The surface this minibinder covers is a patch of helices and loops where charged and polar side chains lie among nonpolar ones. It belongs to the target, a CdiI immunity protein domain-containing protein from Erythrobacteraceae.

Target sequence: MNHFPPTEIRNLNELEAFDAMIAFIRAYWELRGKTSDDIANLLSNIDRNVWANGVPGDPASWGDWQIAVSSVLRTNGS

Starting binder, 91 residues: MKEKIKKELEELLELVKRKGVIKSKGKQISIIKMLERKIKELDLEKIKEFVEFHKVIVNGKKSKEVFSKEGRKEFKKYLEELEKLLEKANQ

Backbone model:
Amino acid sequence: MNHFPPTEIRNLNELEAFDAMIAFIRAYWELRGKTSDDIANLLSNIDRNVWANGVPGDPASWGDWQIAVSSVLRTNGS
Amino acid sequence: MKEKIKKELEELLELVKRKGVIKSKGKQISIIKMLERKIKELDLEKIKEFVEFHKVIVNGKKSKEVFSKEGRKEFKKYLEELEKLLEKANQ
Repeated sequence: MNHFPPTEIRNLNELEAFDAMIAFIRAYWELRGKTSDDIANLLSNIDRNVWANGVPGDPASWGDWQIAVSSVLRTNGS
Repeated sequence: MKEKIKKELEELLELVKRKGVIKSKGKQISIIKMLERKIKELDLEKIKEFVEFHKVIVNGKKSKEVFSKEGRKEFKKYLEELEKLLEKANQ
């Protein structure tokens, strides 16, 4: 039986967490039958296989992501 | 089979470059870059992913905000042909 919060946790840097978030959302979209165009548009905007340098398809997504990360870190360690 | 997929991607790229096919300039540029990368790499799994996402988008409730009427029709046609080619490549 899994405990929550788990006693063994992994550390991810910001970029690894972003890529994990993409994978999580993609898996959800696939589990639900790939029908939501709102999720498909989101996945397209955050996809990092677009620009040669790995910036998300919508480059503003990285800044939005960093705002979210800061919010989480403020809550946990303020 | 990759040659046929590459040709289809190149034709789709030329469609997307035409003015008025994709209404938003930001979205147009993003899709152009996606296609250029798919053509350069020809990674079938990444091409399949591109097709899957954009099939849902082109058929979605907001598709008229993204595509002109004729652009959507042509874009959808290319996605369907790519899907067919990708299925054959997987056999």

All structures and binding outcomes here are computed predictions, not measurements. Each mutant makes one replacement in the best design so far and is compared with it. At first that is the starting binder, which has no reliable modelled position on the target, leaving its contacts unknown.

## Mutant 1: K62G

Is K62G, which removes the side chain of a lysine in a binder loop, harmful or helpful to the complex?

Result: Harmful, by prediction. The binder's position stays uncertain, though glycine may make the loop too flexible.

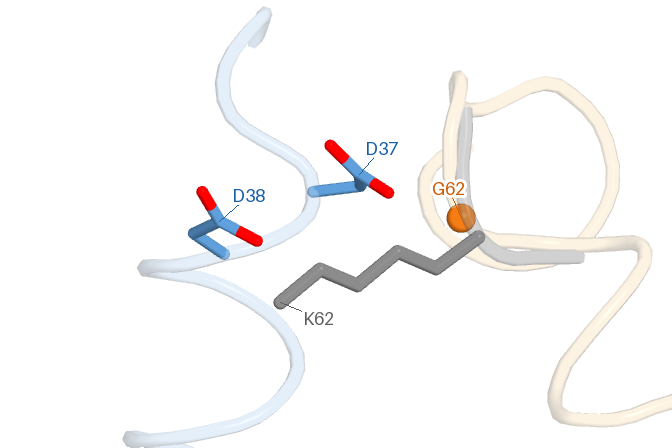
K62G near target Asp37 and Asp38, with the old side chain gray, the new residue orange and target residues blue. Only one of the repeated predictions is pictured each time, with dashes for its possible hydrogen bonds; the text goes by what most predictions agree on, which may be fewer bonds.

## Mutant 2: I57L

Is I57L, which moves a side-chain branch in the binder's third helix, likely to hurt the interaction?

Result: Yes, it is predicted to hurt. No dependable pose emerges to explain why.

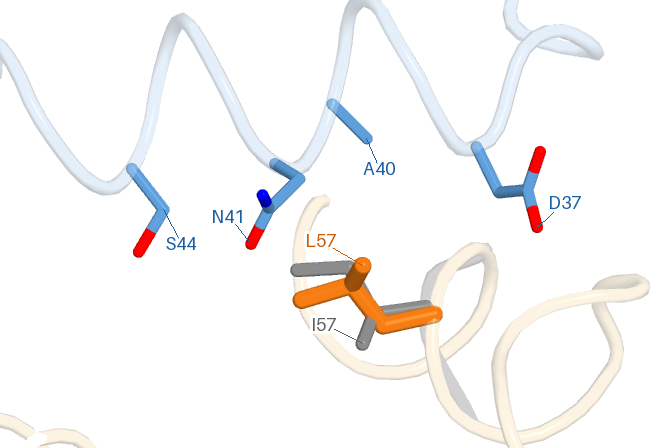
I57L with target Asp37, Ala40, Asn41 and Ser44.

## Mutant 3: R37G

How does R37G, which takes an arginine out of the binder's second helix, affect the bound state?

Result: The modelled bound state is destabilised. Placement remains unclear, but glycine's tendency to weaken helices may contribute.

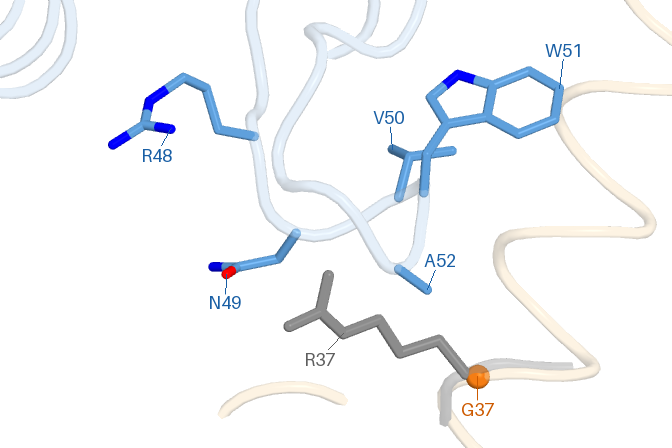
R37G beside the target loop from Arg48 to Ala52.

## Mutant 4: K38L

Could K38L, which trades a charged side chain in the second helix for a nonpolar one, cost the binder some grip?

Result: Yes, the predicted grip loosens. Without a settled pose, the cause stays open.

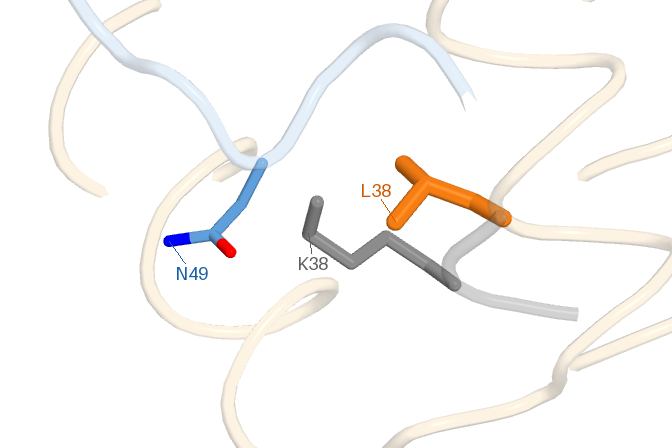
K38L with target Asn49.

## Mutant 5: I57T

Is I57T, which puts a smaller, polar residue in the binder's third helix, harmful or helpful?

Result: Harmful in the prediction, with the pose still unresolved. Since leucine also fares worse, isoleucine's particular shape may matter.

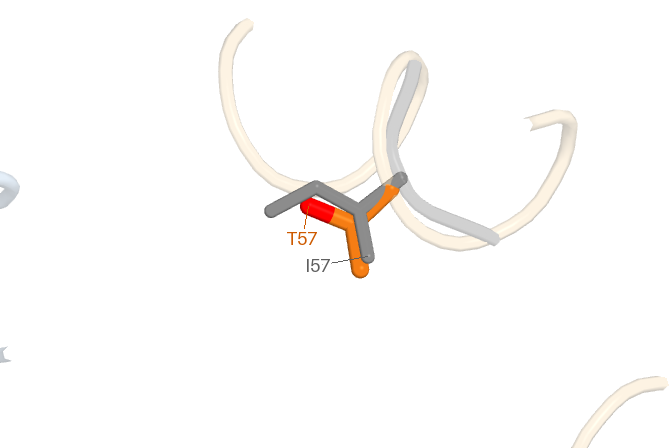
I57T, with the old binder overlaid on the new pose and no target residue near enough to draw.

## Mutant 6: V56I

Is V56I, which adds one carbon to a valine in the binder's third helix, likely to hurt the interaction?

Result: Yes, the computed interaction suffers. Space may be limited here, although there are no trustworthy contacts to show it.

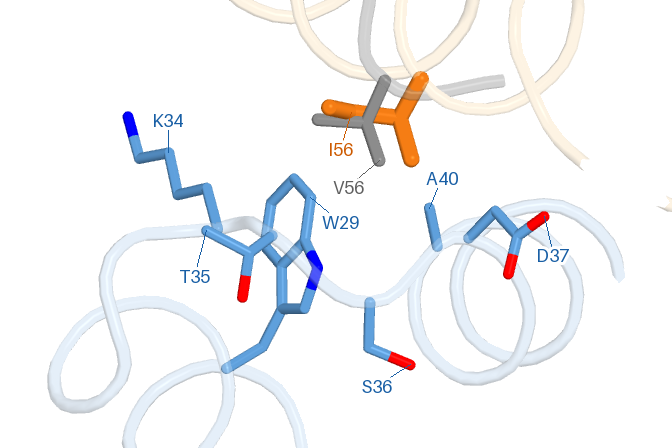
V56I with target Trp29, Lys34 through Asp37, and Ala40.

## Mutant 7: E52W

How would you characterise the impact of E52W, which exchanges an acid in the binder's third helix for a large aromatic group?

Result: The bound state is predicted to be destabilised, and its geometry stays uncertain. Either lost charge or added bulk could be responsible.

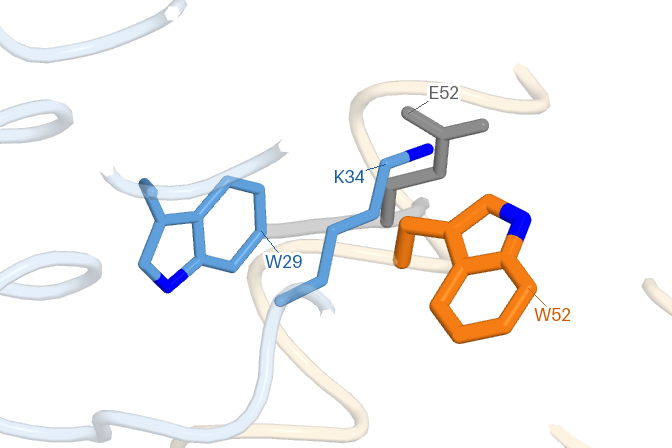
E52W with target Trp29 and Lys34.

## Mutant 8: K33T

Could K33T, which swaps a long lysine in the second helix for a short, branched threonine, cost the binder some grip?

Result: Yes, the modelled grip loosens. No clear pose appears, but losing lysine's reach or charge may matter.

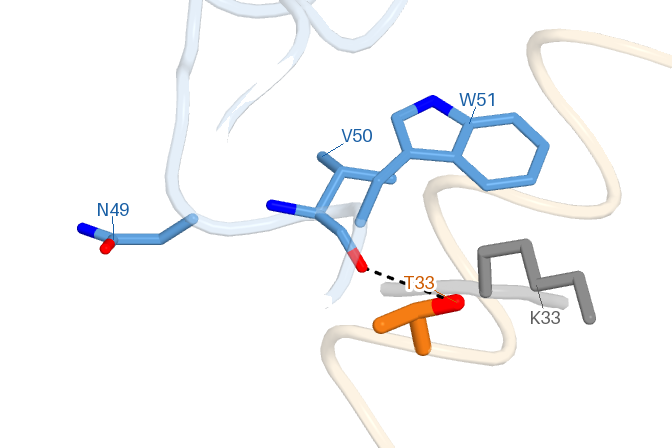
K33T with target Asn49, Val50 and Trp51.

## Mutant 9: K33Y

Is K33Y, which gives the same binder position an aromatic ring, harmful or helpful to the complex?

Result: Harmful, as computed, with placement still in doubt. Size alone seems not to substitute for lysine.

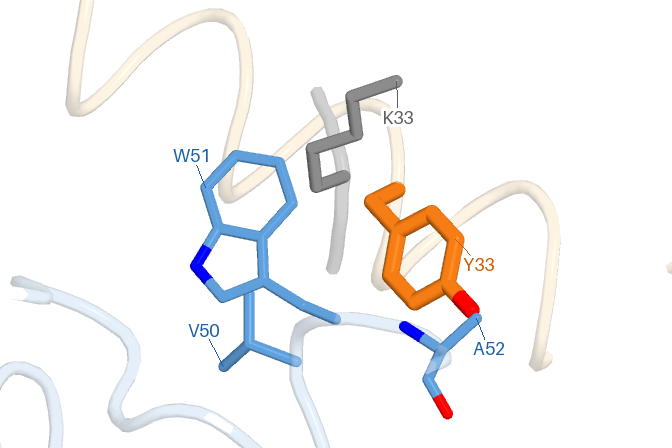
K33Y with target Val50, Trp51 and Ala52.

## Mutant 10: S30I

Is S30I, which turns a small polar residue in the binder's second helix into a larger nonpolar one, likely to hurt the interaction?

Result: No, it is predicted to help greatly, and this becomes the best design so far. The binder now takes a well-defined position, with its Ile30 against target Gly57 and Asp58. Glycine leaves the target's backbone accessible, and isoleucine probably covers it better than serine can.

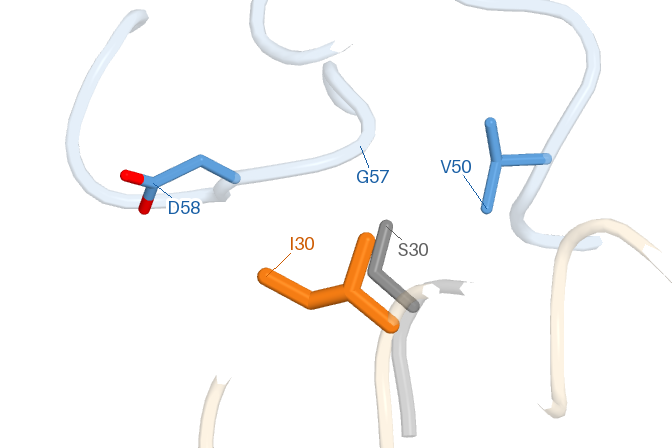
S30I with target Val50, Gly57 and Asp58.

## Mutant 11: E49A

Binder Glu49, in the third helix, forms a salt bridge with target Arg26 and lies near the like-charged target Asp47. How does E49A affect the bound state?

Result: The predicted bound state is strongly destabilised. Alanine only grazes Arg26, suggesting that the salt bridge outweighs any repulsion from Asp47.

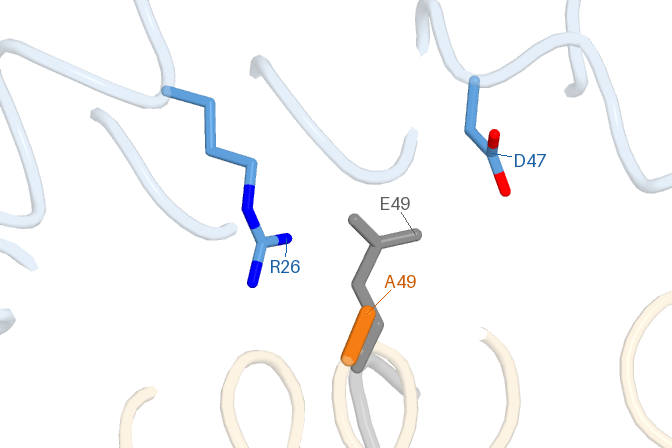
E49A with target Arg26 and Asp47.

## Mutant 12: K33R

Binder Lys33 now rests against target Trp51. Could K33R cost the binder some of its grip?

Result: Yes, the predicted grip loosens sharply, and the pose becomes unreliable. Arginine keeps the charge, so charge is not enough. Lysine's slender, flexible chain may fit along the tryptophan ring better than arginine, threonine or tyrosine.

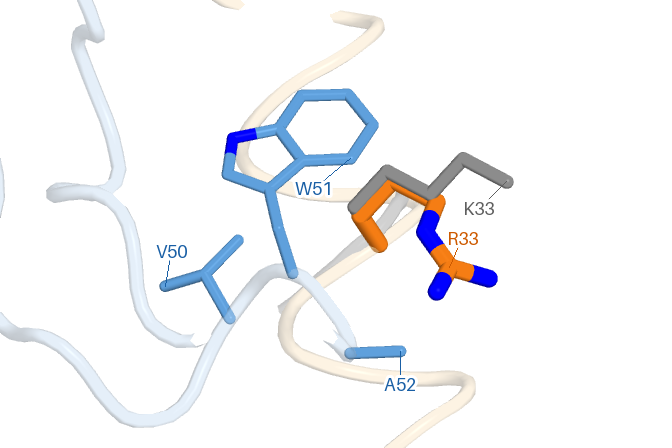
K33R with target Val50, Trp51 and Ala52.

## Mutant 13: E49Q

Binder Glu49 pairs with target Arg26. Is E49Q, which keeps its size but removes its charge, harmful or helpful?

Result: Harmful, by prediction. Glutamine makes only marginal contact with Arg26. As with alanine, the missing negative charge is the likely cause.

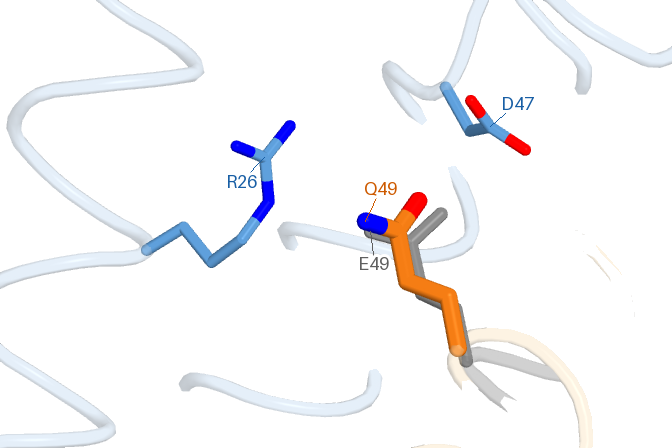
E49Q with target Arg26 and Asp47.

## Mutant 14: E52D

Binder Glu52 forms a salt bridge with target Lys34. Is E52D, which shortens it by one carbon, likely to hurt the interaction?

Result: No, it is expected to help, and E52D joins S30I in the best design so far. Asp52 keeps the bridge and also lies against target Trp29, although binder Lys48 now comes near the like charge of target Lys34. A compact acid apparently combines charge pairing with a closer fit, while the earlier tryptophan offers no charge to pair.

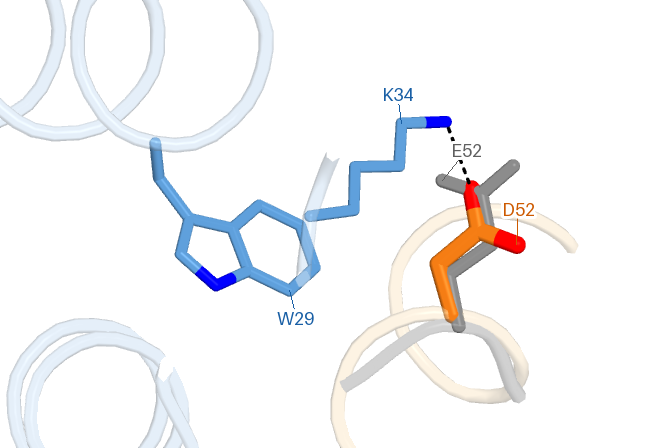
E52D with target Trp29 and Lys34.

## Mutant 15: R37L

Binder Arg37 touches target Asn49 and Val50 and hydrogen-bonds to the backbone of target Trp51. What does R37L do to the bound state?

Result: The modelled bound state is greatly destabilised, with no dependable pose left. Leucine, like glycine before it, may be too short to reach along this target loop.

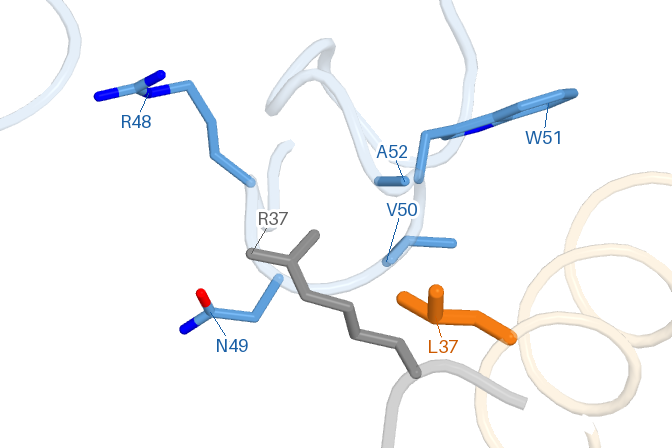
R37L beside target Arg48 through Ala52.

## Mutant 16: V56F

Binder Val56 nestles among target Trp29, Asp37 and Ala40. Could V56F cost the binder some grip?

Result: Yes, the computed grip is far looser, and the binder loses its defined position. Since isoleucine also fares worse, this niche probably has little room for anything larger than valine.

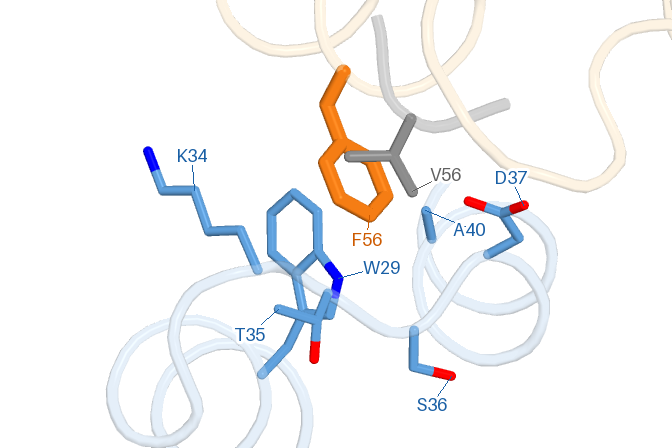
V56F with target Trp29, Lys34 through Asp37, and Ala40.

## Mutant 17: R37M

Binder Arg37 lies along target Asn49 and Val50 and bonds to the backbone of target Trp51. Is R37M harmful or helpful?

Result: Neither; the prediction is roughly neutral, and arginine stays. Methionine keeps only the Asn49 contact, so the charge and hydrogen bond appear dispensable. A long, flexible chain, which glycine and leucine lack, may be what counts.

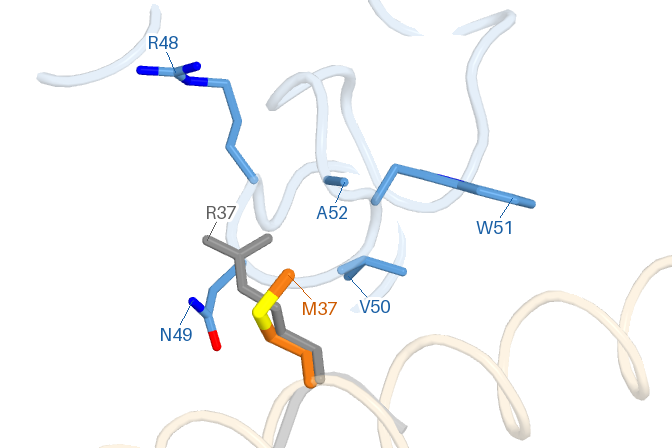
R37M beside target Arg48 through Ala52.

## Mutant 18: K27A

Binder Lys27, in the second helix, has no consistent contact with the target. Is K27A likely to hurt the interaction?

Result: Yes, it is predicted to hurt badly, and the pose becomes uncertain. Direct contacts do not explain this loss.

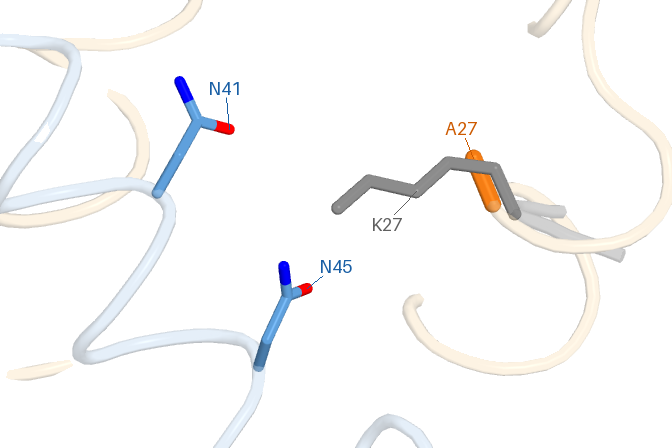
K27A overlaid on the earlier design's pose, with target Asn41 and Asn45.

## Mutant 19: F53V

Binder Phe53, in the third helix, presses against target Trp29, Leu43 and Ser44. How would you characterise the impact of F53V?

Result: The predicted bound state is stabilised, and the replacement is kept. Valine still meets target Trp29 and Leu43 but exchanges Ser44 for Ala40. Binder Asp52 gains packing against target Lys34, and binder Glu49 is no longer close to target Asp47. The smaller side chain may let the whole helix seat more comfortably.

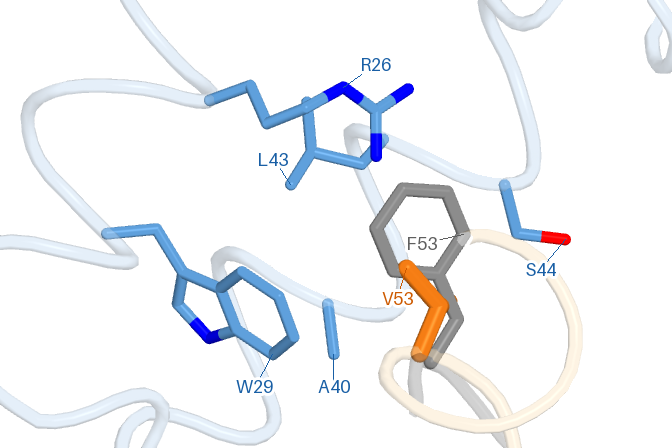
F53V with target Arg26, Trp29, Ala40, Leu43 and Ser44.

## The best design overall

The top-ranked design carries S30I, E52D and F53V. It is predicted to bind far better than the starting binder, with a confidently modelled interface.

Final sequence: MKEKIKKELEELLELVKRKGVIKSKGKQIIIIKMLERKIKELDLEKIKEFVDVHKVIVNGKKSKEVFSKEGRKEFKKYLEELEKLLEKANQ

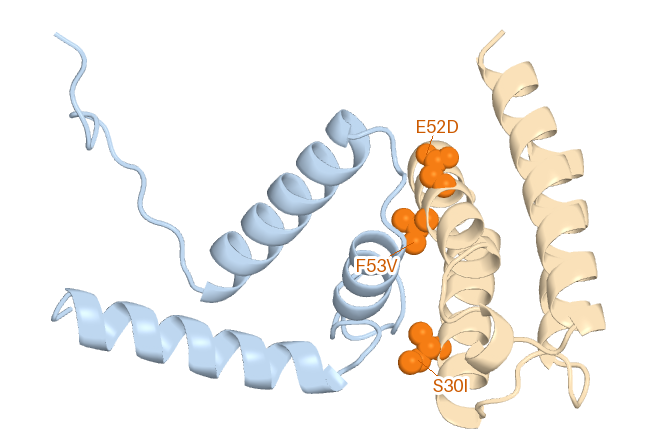
The final complex, with the target pale blue, the binder pale orange and the side chains changed by S30I, E52D and F53V as orange spheres.

## What does this target want from a binder?

On the binder's second helix, the predictions favor side chains that lie along the target's loops: nonpolar Ile30 against target Gly57, slender Lys33 against target Trp51, and a long arginine or methionine at position 37 against target Asn49.

On the third helix, they favor small nonpolar residues next to acids. Binder Val53 and Val56 share target Trp29 and Ala40, while binder Glu49 and Asp52 pair with target Arg26 and Lys34, respectively.

The final model also shows binder Lys38 hydrogen-bonding to target Asn49 and binder Ile57 touching target Ala40 and Asn41, which may explain why their replacements fare poorly. Other contacts are untested, including binder Met34 against target Ser44 and Val50, and the salt bridges from binder Lys61 to target Asp37 and Asp38.

Within the binder, the predictions argue against removing the charge at position 49 or 52, enlarging Val56, putting glycine or leucine at 37, or assuming that a similar residue can stand in for Lys33 or Ile57. They also favor keeping Lys27 and Lys62, although neither has a steady target contact in the final model.